# Reading a nanobody's interface with a DUF1127 protein, mutation by mutation

The starting design was a 114-residue nanobody modelled against a DUF1127 domain-containing protein from Rhodobacter. It sat on a largely helical surface, with all three CDR loops taking part.

Target sequence: MTFATTLSLPRLPSMDSFARKIAQWREAWELHRKYLTLLDELQSMSNRDWDDIGQSRLNAHEIARQTIYGR

Starting nanobody: QVQLVESGGGLVQAEGSLRLSCLVSGDTSGTIGMGWYRQAPGKQREFVARIMVGGATTYADSVRGRFTISKDNSKKTLYLQMGSLQPEDTAVYYCRLWTGKSYWGQGTQVTVSS

Residues are numbered sequentially along each chain, not by an antibody scheme. In CDR1, Ile32 lay against the target's Leu38, Leu42, Ile63 and Thr67. Arg50 and Met52 of CDR2 and Trp98 of CDR3 gathered around the target's Ile53, and Arg50 also hydrogen-bonded to the backbone of target Asp52 and Ile53. The nanobody's Val53 rested on target Gln66, while its Arg96 formed a salt bridge with target Asp52.

Every structure and binding outcome here is a prediction, with no laboratory measurement behind it. Each candidate was made from the best design so far and compared with it.

## 1. W98N/T99V

This pair of CDR3 mutations was predicted to be very harmful. Trp98 had rested against the target's Ile53, while Thr99 only grazed target Leu38, Glu41 and Leu42. The candidate could not be placed reliably on the target. Trading a broad aromatic ring for a small polar amide may have removed useful hydrophobic cover, though the two mutations could not be judged separately.

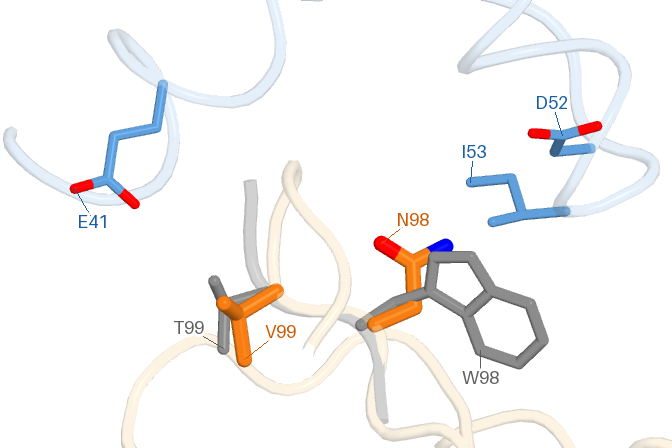
W98N/T99V laid onto the earlier pose near target Glu41, Asp52 and Ile53, with old side chains in gray, new ones in orange and target residues in blue. Here and below, any dashes link polar atoms that lie close in one sampled model; the description keeps to bonds found in a majority of the models.

## 2. R96H

With R96H in CDR3, the modelled interaction got much weaker. Arg96 had paired with the target's Asp52, and no dependable pose emerged without it. Histidine is shorter and mostly uncharged at neutral pH, so it probably could not sustain that salt bridge.

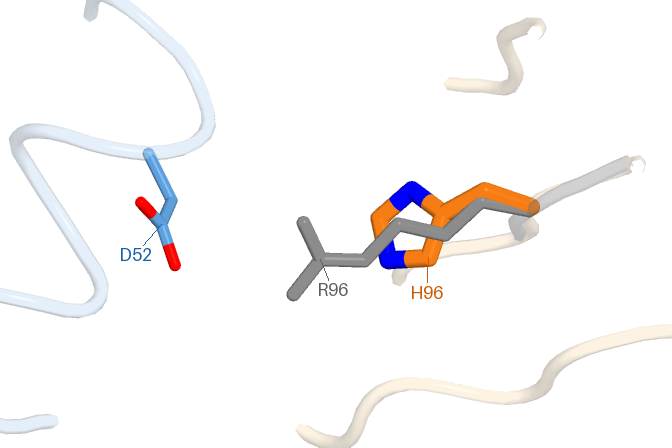
R96H laid onto the earlier pose beside target Asp52.

## 3. V53I

The CDR2 mutation V53I was expected to hurt. The nanobody's Val53 had sat against target Gln66, but the isoleucine version had no clear placement. Isoleucine adds just one carbon, which suggests that this spot had little room to spare.

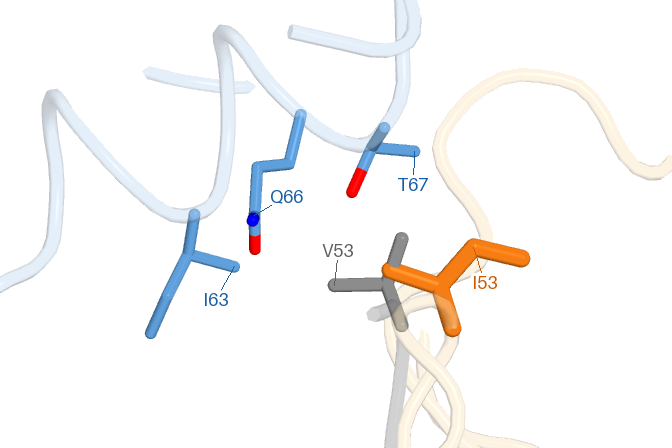
V53I laid onto the earlier pose near target Ile63, Gln66 and Thr67.

## 4. W98M

On its own, W98M was predicted to be strongly harmful. Where tryptophan had covered the target's Ile53, methionine left the binding position uncertain. Since methionine is also hydrophobic, the site seemed to need more than greasiness, perhaps the breadth and rigidity of the indole ring.

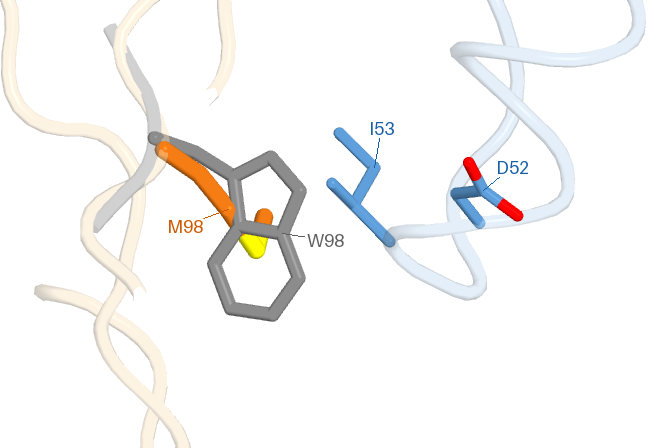
W98M laid onto the earlier pose near target Asp52 and Ile53.

## 5. G30S

The modelled interaction got stronger with G30S in CDR1. Gly30 had brushed the target's Leu38 and Thr67, and serine kept those faint contacts while also reaching target Ile68. So small a change in contact hardly explains the gain, although serine may have steadied the loop by restricting its backbone. The candidate became the best design so far.

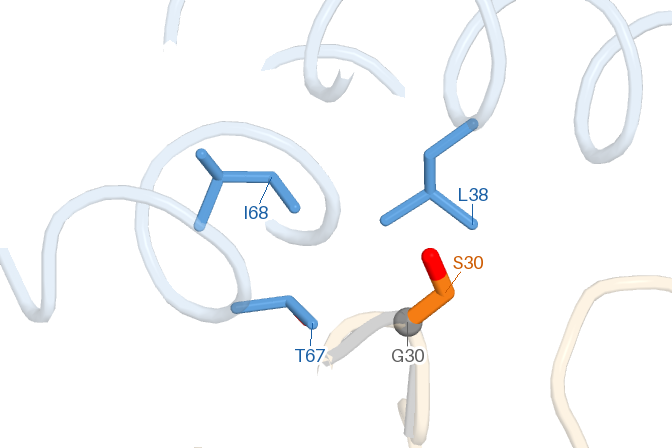
G30S beside target Leu38, Thr67 and Ile68.

## 6. V53W

V53W was expected to hurt considerably. By now the nanobody's Val53 lay against target Gln66 and Thr67, whereas tryptophan lay against Ile63 and Gln66. The nanobody's Arg50 also lost its hydrogen bond to the backbone of target Ile53. The bulky ring may have displaced CDR2, in keeping with the poor tolerance for isoleucine here.

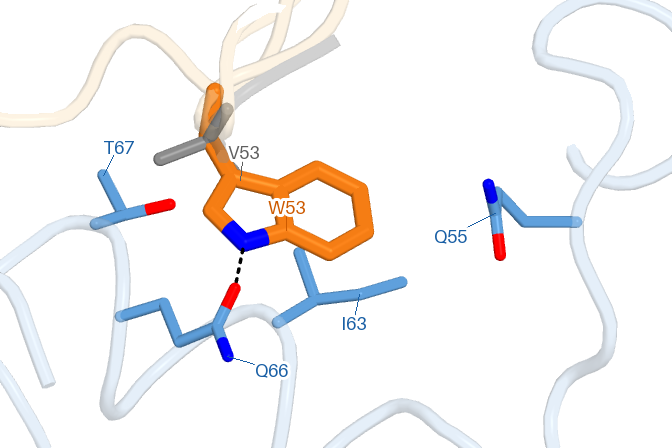
V53W among target Gln55, Ile63, Gln66 and Thr67.

## 7. I32M/T99Y

Combining I32M in CDR1 with T99Y in CDR3 made the modelled interaction far weaker. Ile32 had nestled among the target's Leu38, Leu42, Ile63 and Thr67, and Thr99 had skimmed target Leu38 and Glu41. No trustworthy pose remained. Flexible methionine might have fitted the hydrophobic patch less snugly, or tyrosine might have crowded the neighboring helix.

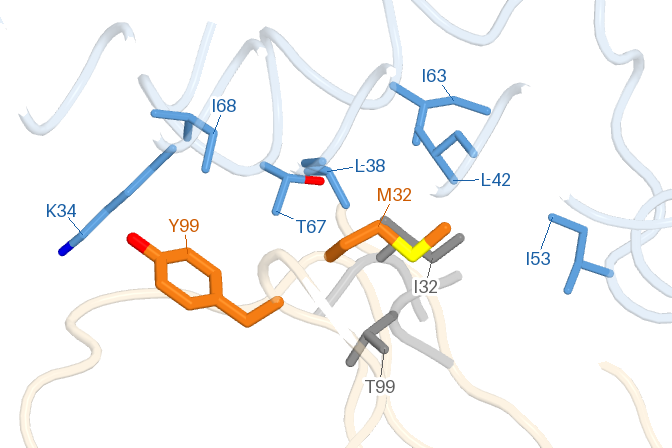
I32M/T99Y with target residues including Leu38, Leu42, Ile63 and Thr67.

## 8. T99K

T99K was predicted to be highly harmful. Threonine had made only glancing contact with the target's Leu38 and Glu41, and a lysine might seem a natural partner for that glutamate. Yet the candidate had no reliable placement, so no salt bridge could be established. A nearby opposite charge is no guarantee that a long side chain will fit.

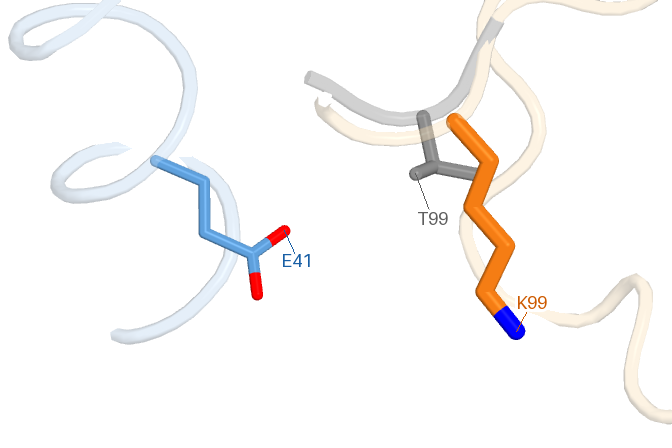
T99K beside target Glu41.

## 9. R96Y

The mutation R96Y was expected to hurt badly. Arginine's salt bridge to target Asp52 gave way to an uncertain pose. Tyrosine can donate a hydrogen bond but carries no positive charge, so this result, like the histidine one, pointed to a need for a long cationic side chain.

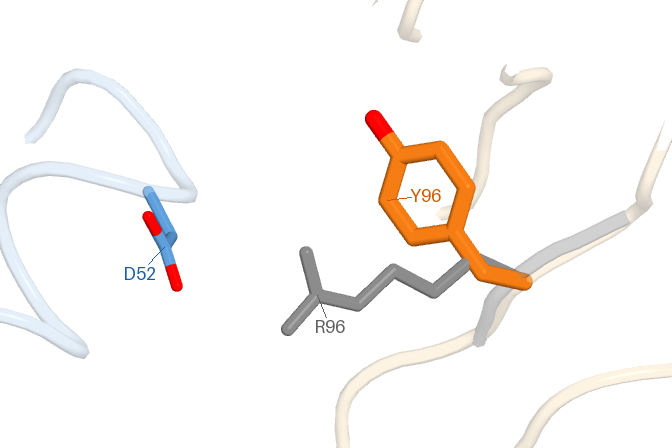
R96Y laid onto the earlier pose beside target Asp52.

## 10. G100D

When G100D was introduced into CDR3, the modelled interaction got markedly weaker. Gly100 had lain lightly against the target's Glu41, Leu42 and Met45, and the aspartate version could not be positioned with confidence. Repulsion from that glutamate was possible, but the loop may simply have needed glycine's small size or backbone freedom.

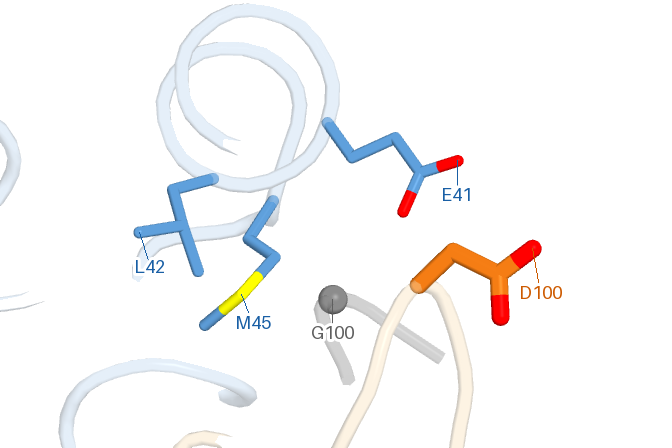
G100D laid onto the earlier pose near target Glu41, Leu42 and Met45.

## 11. G100A/S102G

Together, G100A and S102G were predicted to be very harmful. Gly100 had just reached the target's Glu41, Leu42 and Met45, while Ser102 had no lasting target contact. The pose became unreliable. Even a methyl group may have been too much at position 100, although a new glycine at 102 could also have loosened CDR3.

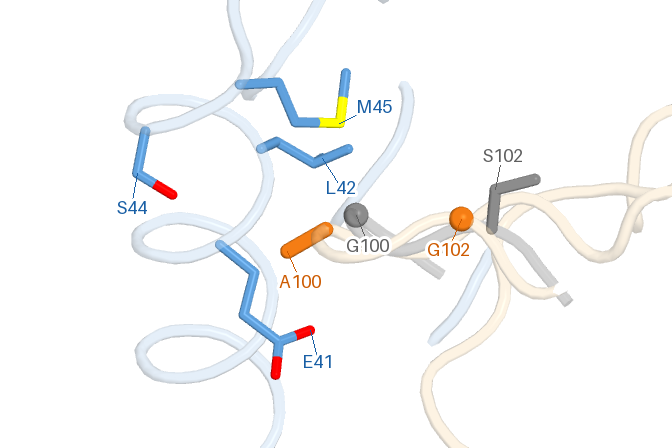
G100A/S102G near target Glu41, Leu42, Ser44 and Met45.

## 12. R50T/G54Y

The CDR2 pair R50T/G54Y was expected to hurt. Like arginine, Thr50 touched target Ile53 and hydrogen-bonded to the backbone of target Asp52, but it lacked the bond to the Ile53 backbone. Tyr54 settled against target Gln66, which glycine had scarcely reached, while the nanobody's Val53 lost its contact there.

The framework residues Tyr37 and Phe47 also moved against target Asp52, with Tyr37 forming a hydrogen bond. These changes suggested a shifted fit, in which new contacts did not add up to a better interface.

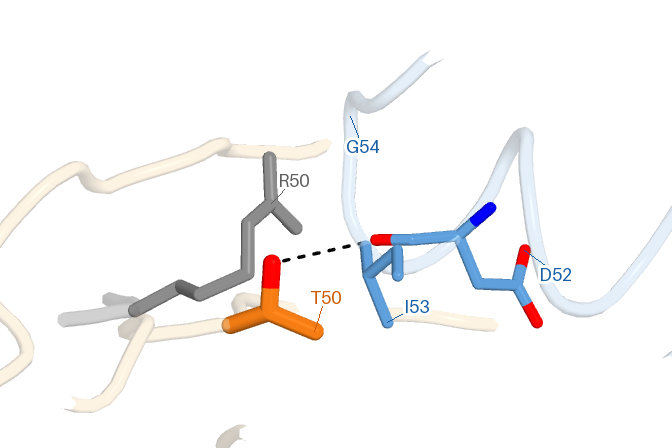
R50T beside target Asp52, Ile53 and Gly54.

## 13. R50Y/V53I

The modelled interaction got much weaker with R50Y/V53I. Arg50 had engaged the target's Asp52 and Ile53, and the nanobody's Val53 had met target Gln66 and Thr67. None of these contacts could be followed, because the pose was too uncertain. V53I had already been unfavorable alone, so the tyrosine's share was unclear.

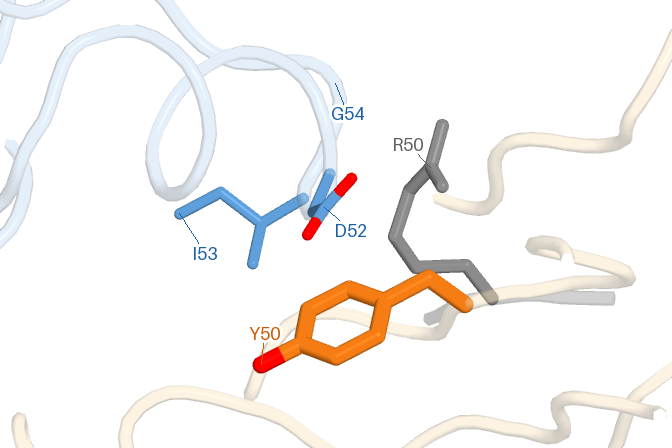
R50Y beside target Asp52, Ile53 and Gly54.

## 14. S29I/R96L

S29I in CDR1 with R96L in CDR3 was predicted to be severely harmful. Ser29 had only skirted the target's Lys34, Thr67 and Ile68, whereas Arg96 had held the salt bridge to target Asp52. The candidate found no convincing pose. Given the earlier replacements of Arg96, losing its charge was the likelier cause, and little could be learned about Ile29.

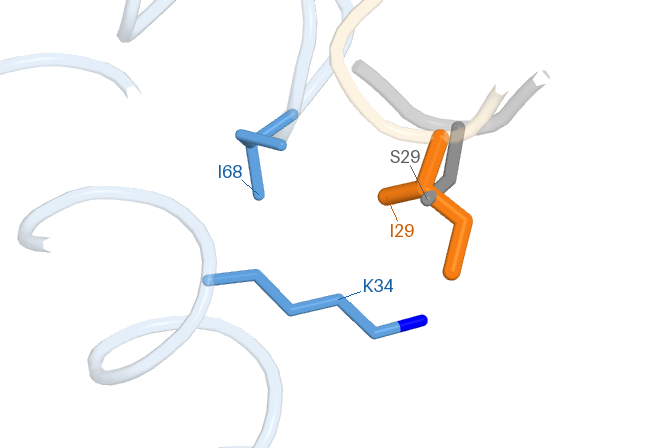
S29I laid onto the earlier pose near target Lys34 and Ile68.

## 15. S29Y/G33A

The CDR1 pair S29Y/G33A was expected to help. Where serine had made only passing contact, Tyr29 lay against the target's Lys34 and Ile68. An aromatic ring suits such a site, since it can cover both isoleucine and the hydrocarbon stem of lysine. Ala33 lightly touched target Ile53, whereas glycine had made no consistent contact.

The nanobody's Ser30 also closed in on target Leu38, and its Met52 gained contact with target Gln55. The interface appeared to have tightened, though neither mutation could be credited alone. Both were carried forward alongside G30S.

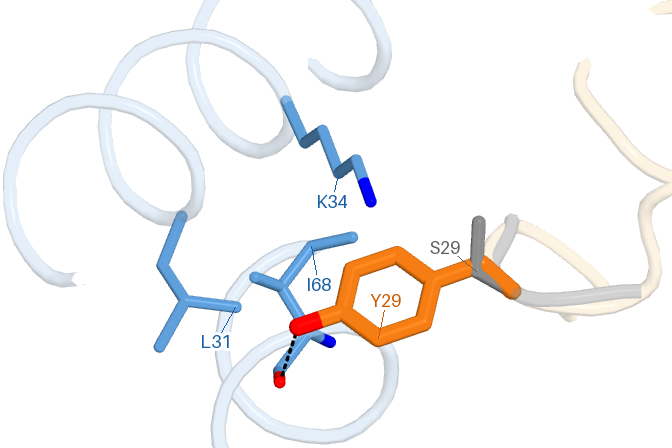
S29Y near target Leu31, Lys34 and Ile68.

## 16. Y29F/S30L

Y29F/S30L left the modelled interaction substantially weaker. Phe29 still lay against the target's Lys34 and Ile68, and Leu30 still met target Leu38, so the contacts did not explain the loss. The tyrosine hydroxyl may have mattered, or leucine may have been too large for position 30.

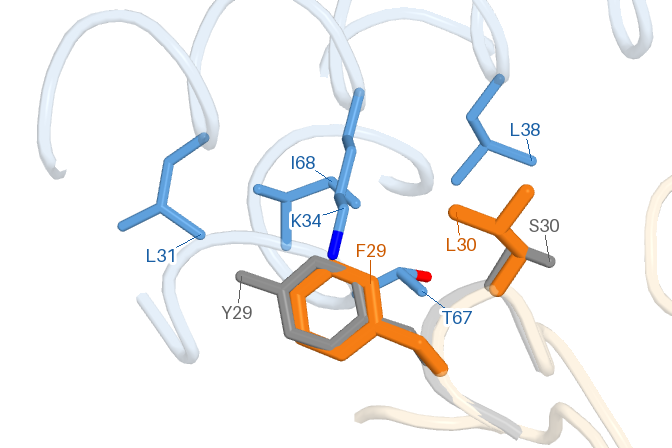
Y29F/S30L among target Leu31, Lys34, Leu38, Thr67 and Ile68.

## 17. R50L

The single mutation R50L was predicted to be helpful. Leucine kept the contact with the target's Ile53 but gave up arginine's hydrogen bonds to the backbone of target Asp52 and Ile53. Those bonds were evidently dispensable in this design, and a compact hydrophobic side chain may have matched the isoleucine without the cost of partly burying a charge. This became the best design so far.

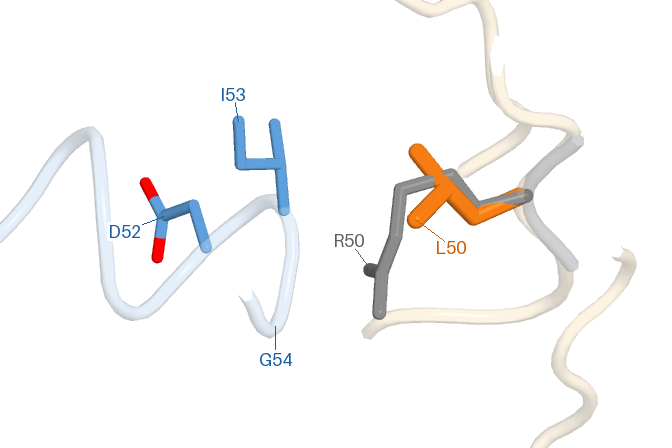
R50L beside target Asp52, Ile53 and Gly54.

## 18. A33M/G100Y

A33M in CDR1 combined with G100Y in CDR3 was expected to hurt greatly. Ala33 had grazed the target's Ile53, and Gly100 had grazed target Glu41, Leu42 and Met45. With both enlarged, no credible pose was found. Crowding at either site was plausible, and the result matched the other candidates that replaced Gly100.

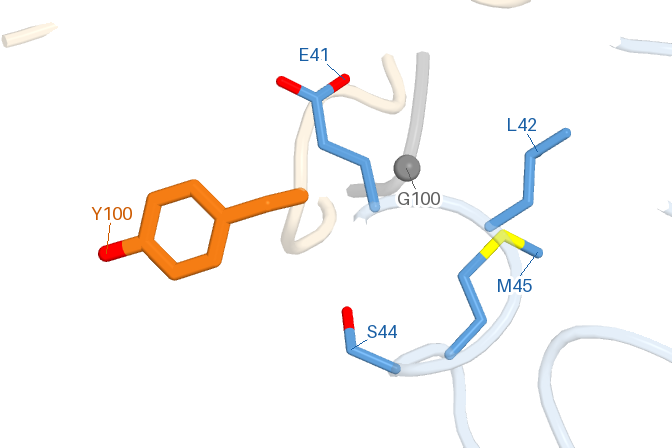
G100Y near target Glu41, Leu42, Ser44 and Met45.

## The final design

The best design overall was candidate 17, carrying S29Y/G30S/G33A/R50L. Its predicted binding was far better than that of the starting design, although confidence in the modelled interface was only moderate.

Final nanobody: QVQLVESGGGLVQAEGSLRLSCLVSGDTYSTIAMGWYRQAPGKQREFVALIMVGGATTYADSVRGRFTISKDNSKKTLYLQMGSLQPEDTAVYYCRLWTGKSYWGQGTQVTVSS

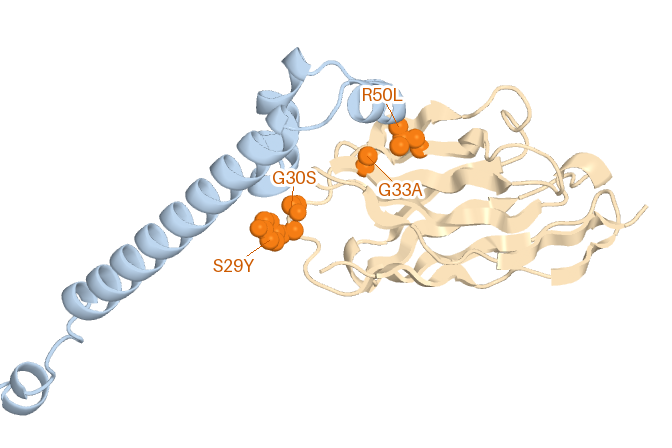
The whole final complex, with the target in pale blue, the nanobody in pale orange and the side chains that differ from the start as orange spheres.

## What this target wants from a binder

The predictions favored hydrophobic cover for the target's Ile53, supplied by the nanobody's Leu50, Met52 and broad Trp98 ring. Beside it they favored a long positive side chain at position 96, where arginine finally formed salt bridges with both target Asp49 and Asp52.

In CDR1, the preferred arrangement had Tyr29 over target Lys34 and Ile68, a small Ser30 against target Leu38, and a small Ala33 near target Ile53. Branched Ile32 occupied the patch formed by target Leu38, Leu42, Ile63 and Thr67, though it was never varied alone. In CDR2, a compact Val53 suited target Gln66 and Thr67.

The predictions argued against removing the charge at nanobody position 96, giving up the ring at 98, enlarging Val53, or replacing Thr99 or Gly100. Those last two hardly touched the target, yet every candidate that altered them fared much worse in the models, so a light contact should not be mistaken for free space.